The target is a bacterial DNA-binding transcriptional regulator of the ArsR family.

Target sequence: MTAQNIQDDLSAPDTLELRAKLFRGLSDPSRLTILDALVSDERNVQEIVGHTGLGQPNVSNHLRCLLECGLVSRRSKGRFVRYRLADRRVADLIRDAGQLLASTANGVDACQSYTD

Starting minibinder sequence: PSLKEAKDLIDAYPFNEDAKEILEMVVAAFKENGLDEELYKLALGNFMVYGISEDDFEIIFEAIKEEVEASS

Here is the predicted structure of the unmutated complex.
């Protein structure tokens, strides 16, 4: 499949407004921590709680939001529902953000706009 | 409380079809592996994903226990 064929298959327009909304959804530190826990493997709710150190109500609430926006999917496996990143490109975004910080962390840390 | 009562309680929630799916999976897991603290915590966490209150979860979980005990 060529890049032109991929663009022809899009069901909705990709706009900067939609991308901005996506990034706002990713900006929550607890939500990012949950997503990061799912990069390496699918996990049930208690495994996410244990991996992240977050409280269960916090984890459950963020998982609901992540399911609704399509960044996480669920499947039944063994005893219970397991959660996973819906697309490997979610993992790529998280990894790329970490790699970017290898060169810019001091600037991000010092930025007064994000301290509130 | 019966499983019917638990399903009726879940029906009051917006994501009730997803929550009823969780109910069926928890019943199956309980029947296969028995009740333990890990099953309880997993059930609570999954029901809360769909907005089920902790108070309603206690009612639902008692119904699950009765269903499994009646079938054993």
């Amino acid at each position: 499949m060529t890049a032109q064929n991929i663009q022809d298959d899009l069901s909705a327009p990709d706009t900067l407004e939609l991308r901005a909304k996506l990034f706002r959804g990713l900006s929550d530190p607890s939500r990012l921590t949950i997503l990061d826990a799912l990069v390496s493997d699918e996990r049930n709710v208690q495994e996410i709680v244990g991996h992240t150190g977050l409280g269960q109500p916090n984890v459950s609430n963020h998982l609901r939001c992540l399911l609704e926006c399509g960044l996480v999917s669920r499947r039944s496996k063994g005893r219970f529902v397991r959660y996973r990143l819906a697309d490997r490109r979610v993992a790529d975004l998280i990894r790329d953000a970490g790699q970017l910080l290898a060169s810019t962390a001091n600037g991000v840390d010092a930025c007064q706009s994000y301290t509130d | 409380p019966s499983l019917k009562e638990a399903k009726d309680l879940i029906d009051a929630y917006p994501f009730n079809e997803d929550a009823k799916e969780i109910l069926e999976m928890v019943v199956a897991a309980f029947k296969e592996n028995g009740l333990d603290e890990e099953l309880y915590k997993l059930a609570l966490g999954n029901f809360m994903v769909y907005g089920i209150s902790e108070d309603d979860f206690e009612i639902i979980f008692e119904a699950i226990k009765e269903e499994v005990e009646a079938s054993s």

Binding was never measured; all structures and outcomes described here are computational predictions.

## Trial 1

With threonine in place of the binder's Asn46, predicted affinity falls below that of the starting design, which is kept. Asn46, in helix 3, hydrogen-bonds to target Tyr83. The variant cannot be placed reliably on the target; the shorter, branched threonine may fail to reach the tyrosine.

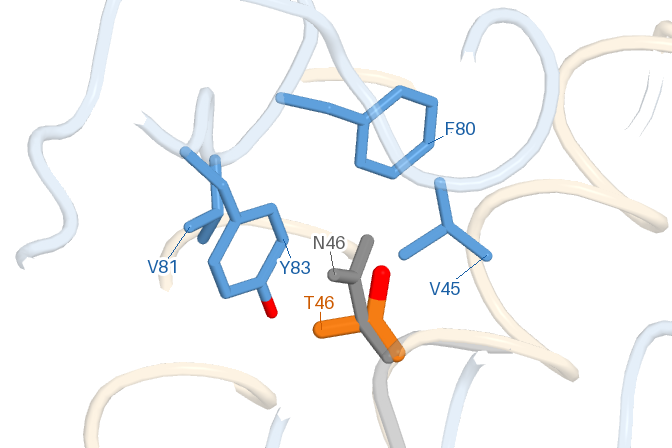
Threonine in place of Asn46, overlaid on the earlier pose near target Val81 and Tyr83, with the old side chain gray, the new orange and target residues blue. Throughout, dashed lines are the polar contacts of just the one model drawn; some don't hold up in repeat predictions, and the text doesn't count them.

## Trial 2

With methionine in place of Leu39 and lysine in place of Met48, the binder is expected to grip more loosely, so the starting design stays. The original helix 3 residues rest against target Phe80 and Pro57, respectively. The variant's binding position is uncertain, and the two effects cannot be separated.

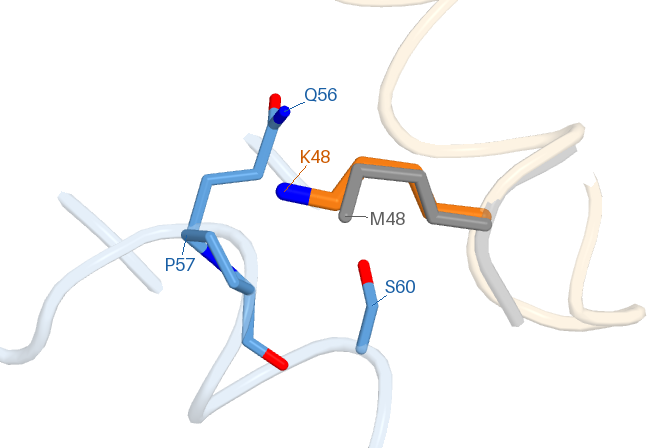
Lysine in place of Met48, overlaid on the earlier pose near target Gln56, Pro57 and Ser60.

## Trial 3

Modelling asparagine in place of Leu42 and glutamine in place of Met48 puts the variant far above the starting design, and both mutations are carried forward. Asn42 keeps the leucine's contacts with target Asn44, Gln46 and Phe80 and adds hydrogen bonds to the target backbone at Val45 and Gln46. Gln48 exchanges packing on target Pro57 for a hydrogen bond to target Gln56.

Elsewhere, binder Glu38 gains a salt bridge to target Arg79 and contact with Phe80, and binder Ile22 meets target Arg74, while binder Lys41 loses its backbone hydrogen bond to target Gln46. The amides probably satisfy polar groups that hydrophobic side chains could only cover, though neither mutation is isolated.

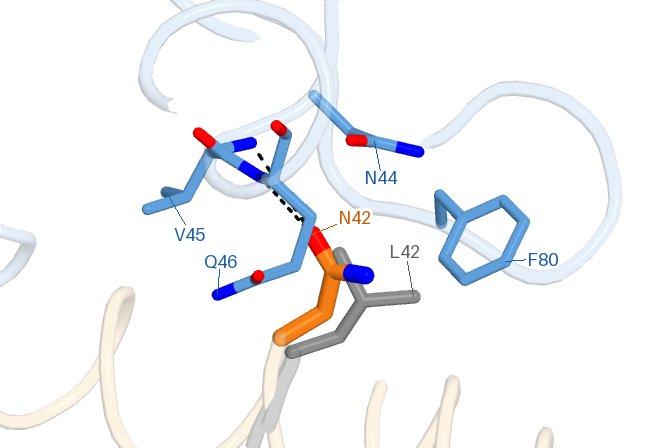
Asparagine in place of Leu42, with target Asn44, Val45, Gln46 and Phe80.

## Trial 4

Compared with the best design so far, a binder with leucine in place of Phe15 and phenylalanine in place of Asn46 shows a large predicted loss of affinity and is dropped. Phe15, in a loop, lies against target Arg64, and Asn46 contacts target Val81 and Tyr83. No dependable complex emerges. Phenylalanine cannot reproduce the asparagine's hydrogen bond, but either mutation could be responsible.

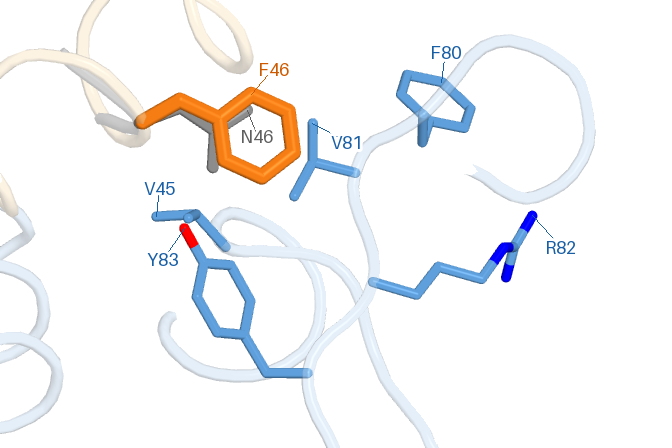
Phenylalanine in place of Asn46, overlaid on the earlier pose near target Phe80, Val81 and Tyr83.

## Trial 5

Asparagine in place of Ile22 is predicted to make the binder much less potent and is not kept. From helix 2, Ile22 packs against target Arg74 and Val81, whereas asparagine only grazes Val81. This patch appears to need a nonpolar side chain.

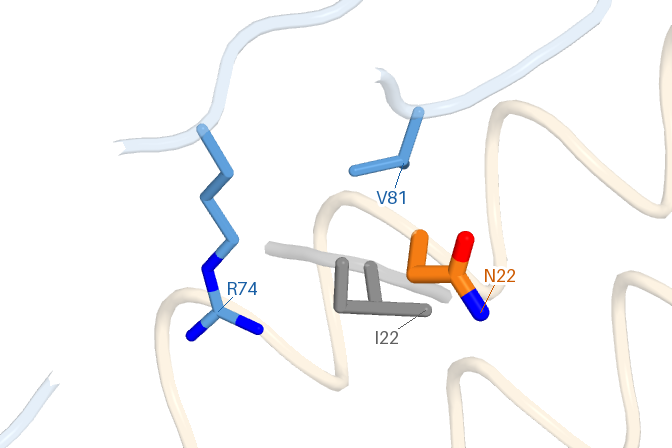
Asparagine in place of Ile22, with target Arg74 and Val81.

## Trial 6

With tryptophan in place of Glu38 and isoleucine in place of Tyr50, the modelled binder likely binds far more loosely, and both are discarded. Trp38 lies against target Gln46 and Phe80, but the salt bridges from binder Glu38 and Asp36 to target Arg79 disappear. Tyr50 contacts target Leu67 and hydrogen-bonds to Arg74, while Ile50 hardly reaches the target. Losing polar partners for both arginines may outweigh the new packing.

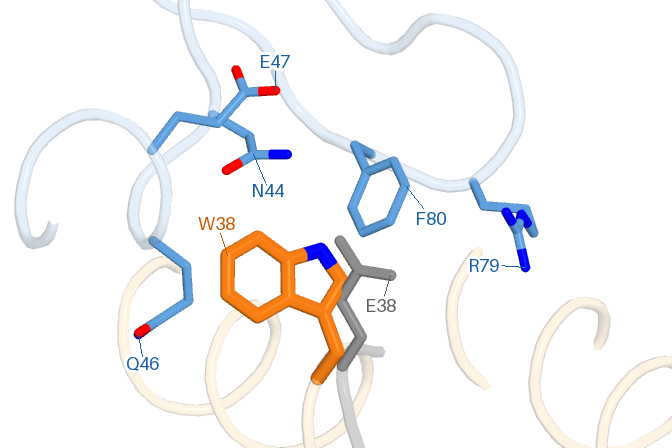
Tryptophan in place of Glu38, with target Gln46, Arg79 and Phe80.

## Trial 7

With glutamate in place of Gln48, predicted affinity falls sharply, so glutamine stays. The hydrogen bond to target Gln56 is lost, and binder Leu39 parts from target Arg79 and Phe80. Glutamate has nearly the same shape but is charged and cannot donate a hydrogen bond, suggesting that the neutral amide matters.

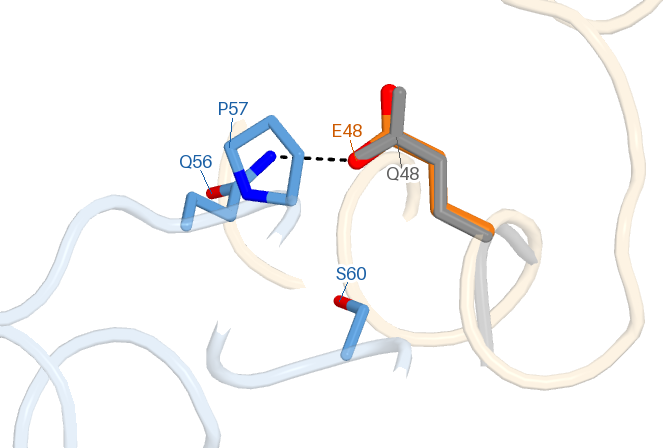
Glutamate in place of Gln48, with target Gln56, Pro57 and Ser60.

## Trial 8

With serine in place of Glu38 and phenylalanine in place of Leu44, the binder is expected to grip far more loosely, and neither is retained. Ser38 still meets target Phe80 but cannot form the salt bridge to Arg79. Binder residue 44 only skims target Gln56 in either form. Binder Gln48 gains a hydrogen bond to target Ser60, but Asn42 loses its bonds to the target backbone, which may add to the cost.

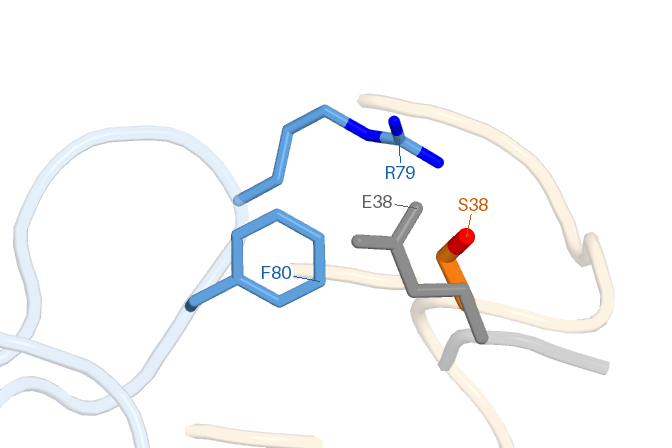
Serine in place of Glu38, with target Arg79 and Phe80.

## Trial 9

Modelling methionine in place of Glu38 and leucine in place of Gln48 puts the variant far below the best design so far, which stands. Met38 contacts target Gln46 and Phe80 but gives up the salt bridge to Arg79. Leu48 rests on target Ser60 without the hydrogen bond to Gln56. Nonpolar contact seems a poor substitute for these polar interactions.

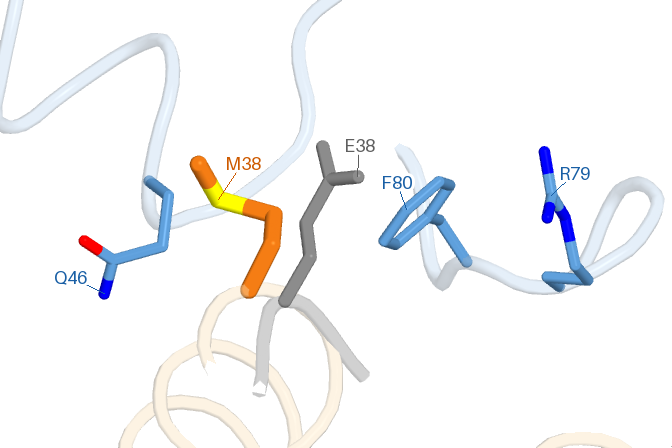
Methionine in place of Glu38, with target Gln46, Arg79 and Phe80.

## Trial 10

Compared with the best design so far, the binder carrying aspartate in place of Asn46 shows a predicted gain in affinity, and the mutation is adopted. Asp46 keeps the packing on target Val81 and the hydrogen bond to Tyr83, while binder Leu39 draws away from target Arg79 and Phe80. The contacts alone do not explain the gain. A carboxylate may accept the tyrosine's hydrogen bond more strongly and suit the arginine-rich surroundings.

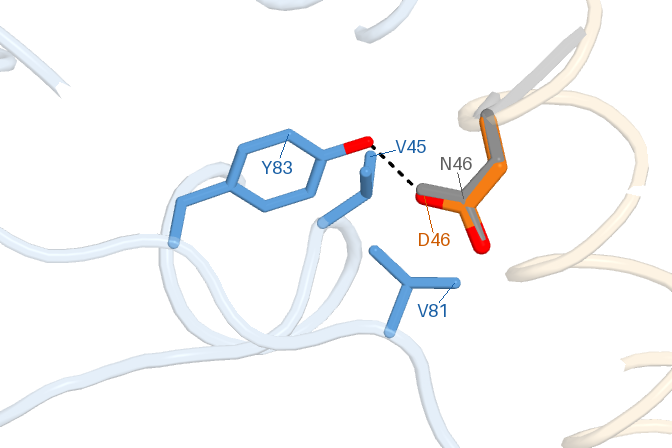
Aspartate in place of Asn46, with target Val45, Val81 and Tyr83.

## Trial 11

Tryptophan in place of Asp18 is predicted to make the binder much less potent and is set aside. Asp18, in helix 2, forms a salt bridge with target Arg74, which tryptophan merely lies against. Binder Phe15 and Ile22 also lose their contacts with target Arg64 and Arg74, respectively. Both the missing charge and the added bulk may contribute.

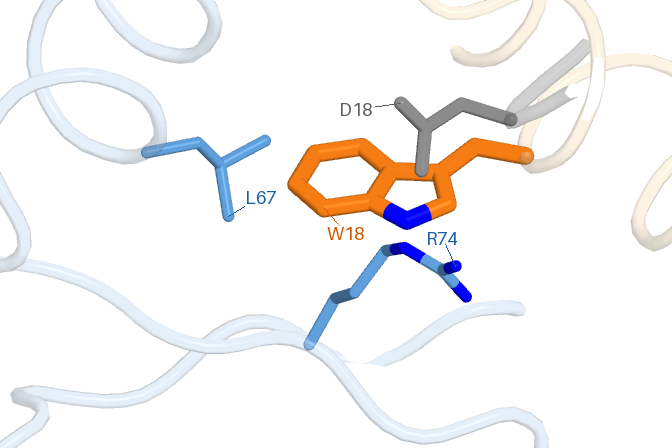
Tryptophan in place of Asp18, with target Leu67 and Arg74.

## Trial 12

With tyrosine in place of Phe15 and glutamate in place of Gly51, the modelled binder likely binds far more loosely, and both are dropped. Phe15 packs against target Arg64, while Gly51, also in a loop, has no consistent partner. The variant has no reliable placement, leaving the cause unresolved.

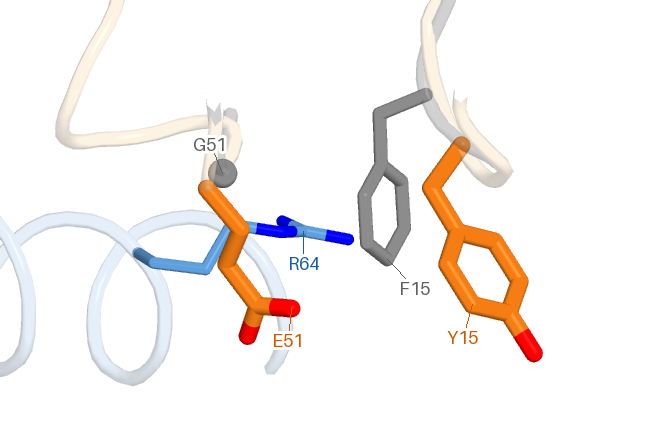
Tyrosine in place of Phe15 and glutamate in place of Gly51, overlaid on the earlier pose near target Arg64.

## Trial 13

With alanine in place of Lys41 and aspartate in place of Asn42, predicted affinity falls steeply, and neither is kept. Ala41 still touches target Gln46 and gains a backbone hydrogen bond to it. Asp42 remains against target Gln46 and Phe80 but loses Asn44 and the bonds to the target backbone, and binder Ile22 loses its packing. The site may need asparagine's neutral amide, although that change is not tested alone.

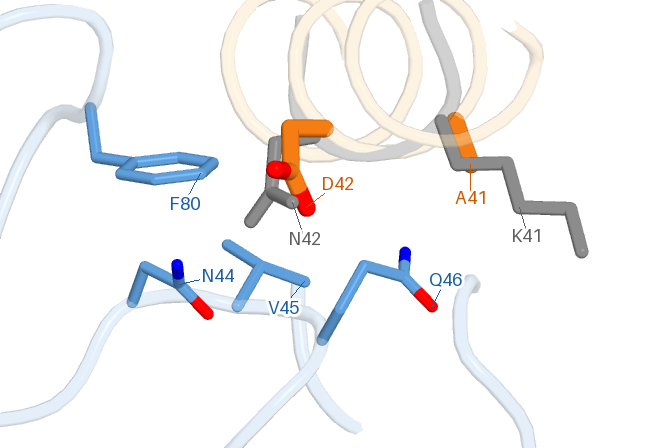
Alanine in place of Lys41 and aspartate in place of Asn42, with target Asn44, Val45, Gln46 and Phe80.

## Trial 14

With leucine in place of Met25 and valine in place of Asp46, the binder is expected to grip far more loosely, and the pair is discarded. Met25, in helix 2, covers target Ser76 and Val81. The variant's position on the target is uncertain. Valine cannot hydrogen-bond to target Tyr83, a plausible cause, though leucine may also contribute.

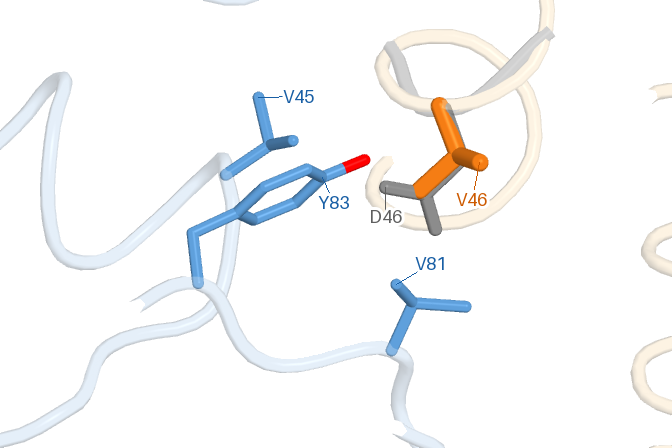
Valine in place of Asp46, overlaid on the earlier pose near target Val45, Val81 and Tyr83.

## Trial 15

Modelling phenylalanine in place of Asn33 and methionine in place of Leu39 puts the variant above the best design so far, and both are carried forward. Asn33, in helix 2, touches target Arg79, and Phe33 extends that contact to Gly78. Met39 packs against target Arg79, which Leu39 only brushed. Together they probably enclose this target loop more fully. Met39 also appeared in trial 2, so its merit alone is unknown.

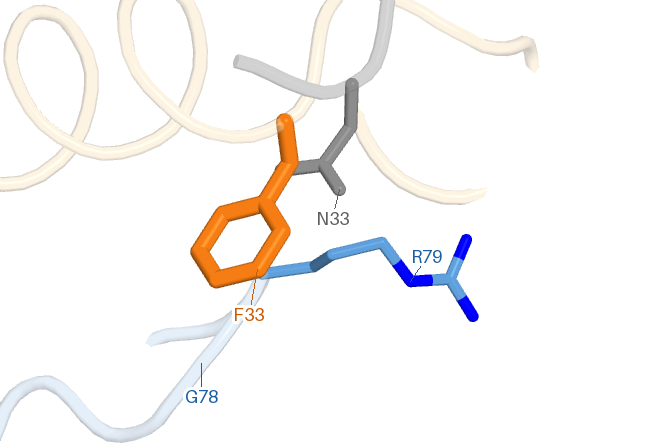
Phenylalanine in place of Asn33, with target Gly78 and Arg79.

## Trial 16

Compared with the best design so far, a binder with tyrosine in place of Asp36 and tryptophan in place of Asp46 shows a large predicted loss of affinity and is not kept. The mutations remove the carboxylates that pair with target Arg79 and Tyr83, respectively. No trustworthy complex results, and tryptophan may be too bulky for the site.

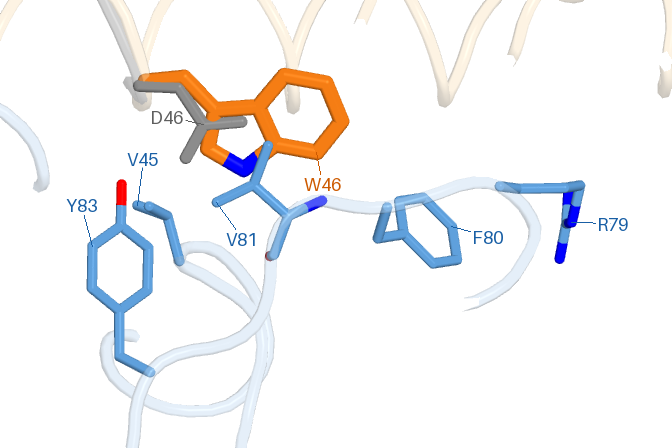
Tryptophan in place of Asp46, overlaid on the earlier pose near target Phe80, Val81 and Tyr83.

## Trial 17

Isoleucine in place of Phe15, together with aspartate in place of Tyr50, is predicted to make the binder much less potent, and both are dropped. Phe15 packs against target Arg64 and Glu68, and Tyr50 both touches and hydrogen-bonds to target Arg74. The variant cannot be positioned reliably; the smaller side chains may not span these gaps.

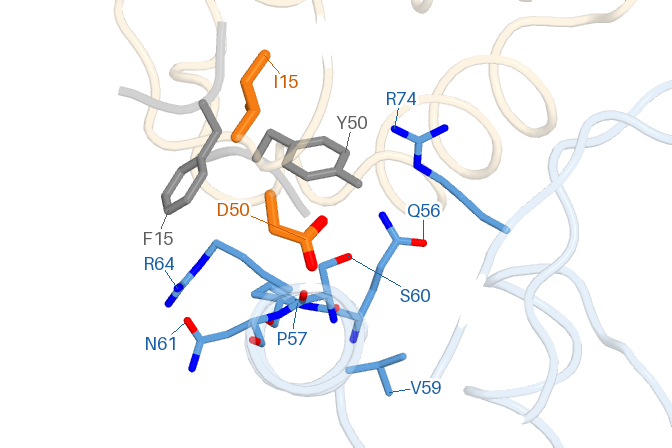
Isoleucine in place of Phe15 and aspartate in place of Tyr50, overlaid on the earlier pose near target Ser60, Arg64 and Arg74.

## Trial 18

With alanine in place of Val49 and phenylalanine in place of Tyr50, the modelled binder likely binds far more loosely, so neither is retained. Val49 sits against Ser60, Leu63 and Arg64 on a target helix, which alanine scarcely reaches. Phe50 packs on target Leu67 and Arg74 but lacks the hydroxyl that bonds to Arg74. Either deficit could account for the result.

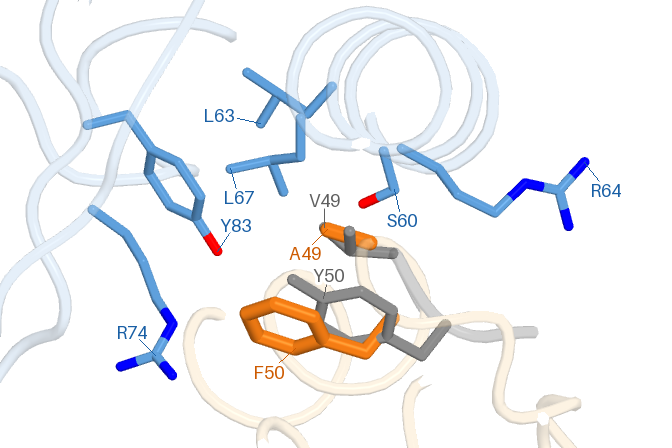
Alanine in place of Val49 and phenylalanine in place of Tyr50, with target Ser60, Leu63, Arg64 and Arg74.

## Trial 19

With tyrosine in place of Lys41, predicted affinity holds about steady, and lysine stays. Packing against target Gln46 gives way to a backbone hydrogen bond with target Gln56. The exchange appears roughly even, suggesting a tolerant position.

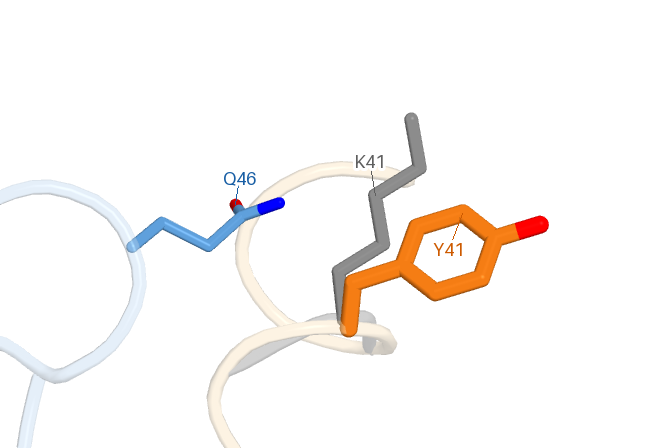
Tyrosine in place of Lys41, with target Gln46.

## Final design

The best design overall comes from trial 15 and carries Phe33, Met39, Asn42, Asp46 and Gln48. Its interface is modelled with confidence, and it is predicted to bind far better than the starting design.

Final sequence: PSLKEAKDLIDAYPFNEDAKEILEMVVAAFKEFGLDEEMYKNALGDFQVYGISEDDFEIIFEAIKEEVEASS

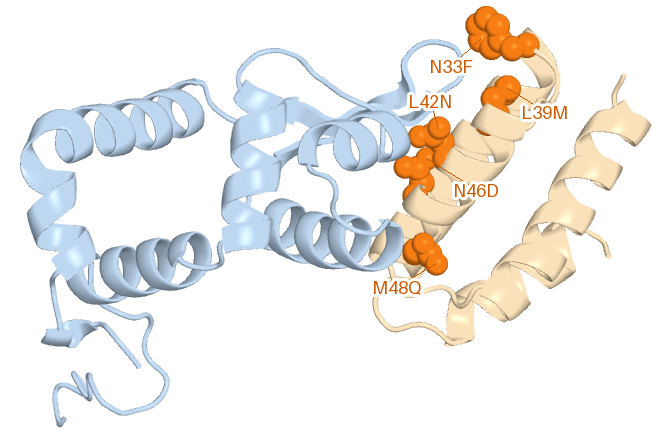
The final complex, with the target pale blue, the binder pale orange and side chains that differ from the start as orange spheres.

The predictions favor a binder whose helix 3 presents short or amide-bearing polar side chains at the centre of the interface: asparagine at 42 for the target backbone at Val45 and Gln46, aspartate (or, less well, asparagine) at 46 for target Tyr83, and glutamine at 48 for target Gln56. They also favor acidic partners for the target's arginines, with binder Asp18 and Glu21 facing Arg74, and Asp36 and Glu38 facing Arg79. Binder Tyr50 adds a hydrogen bond to target Arg74.

The favored nonpolar contacts come from binder Ile22 and Met25 over target Val81, Val49 and Phe15 near target Arg64, and Phe33 and Met39 around target Arg79. The predictions argue against branched or aromatic residues at binder position 46, acids at 42 or 48, asparagine at 22, and trading salt bridges for bulk. The evidence is most direct at positions 18, 22, 46 and 48, where single mutations change the outcome; the other preferences rest on paired mutations or modelled contacts alone.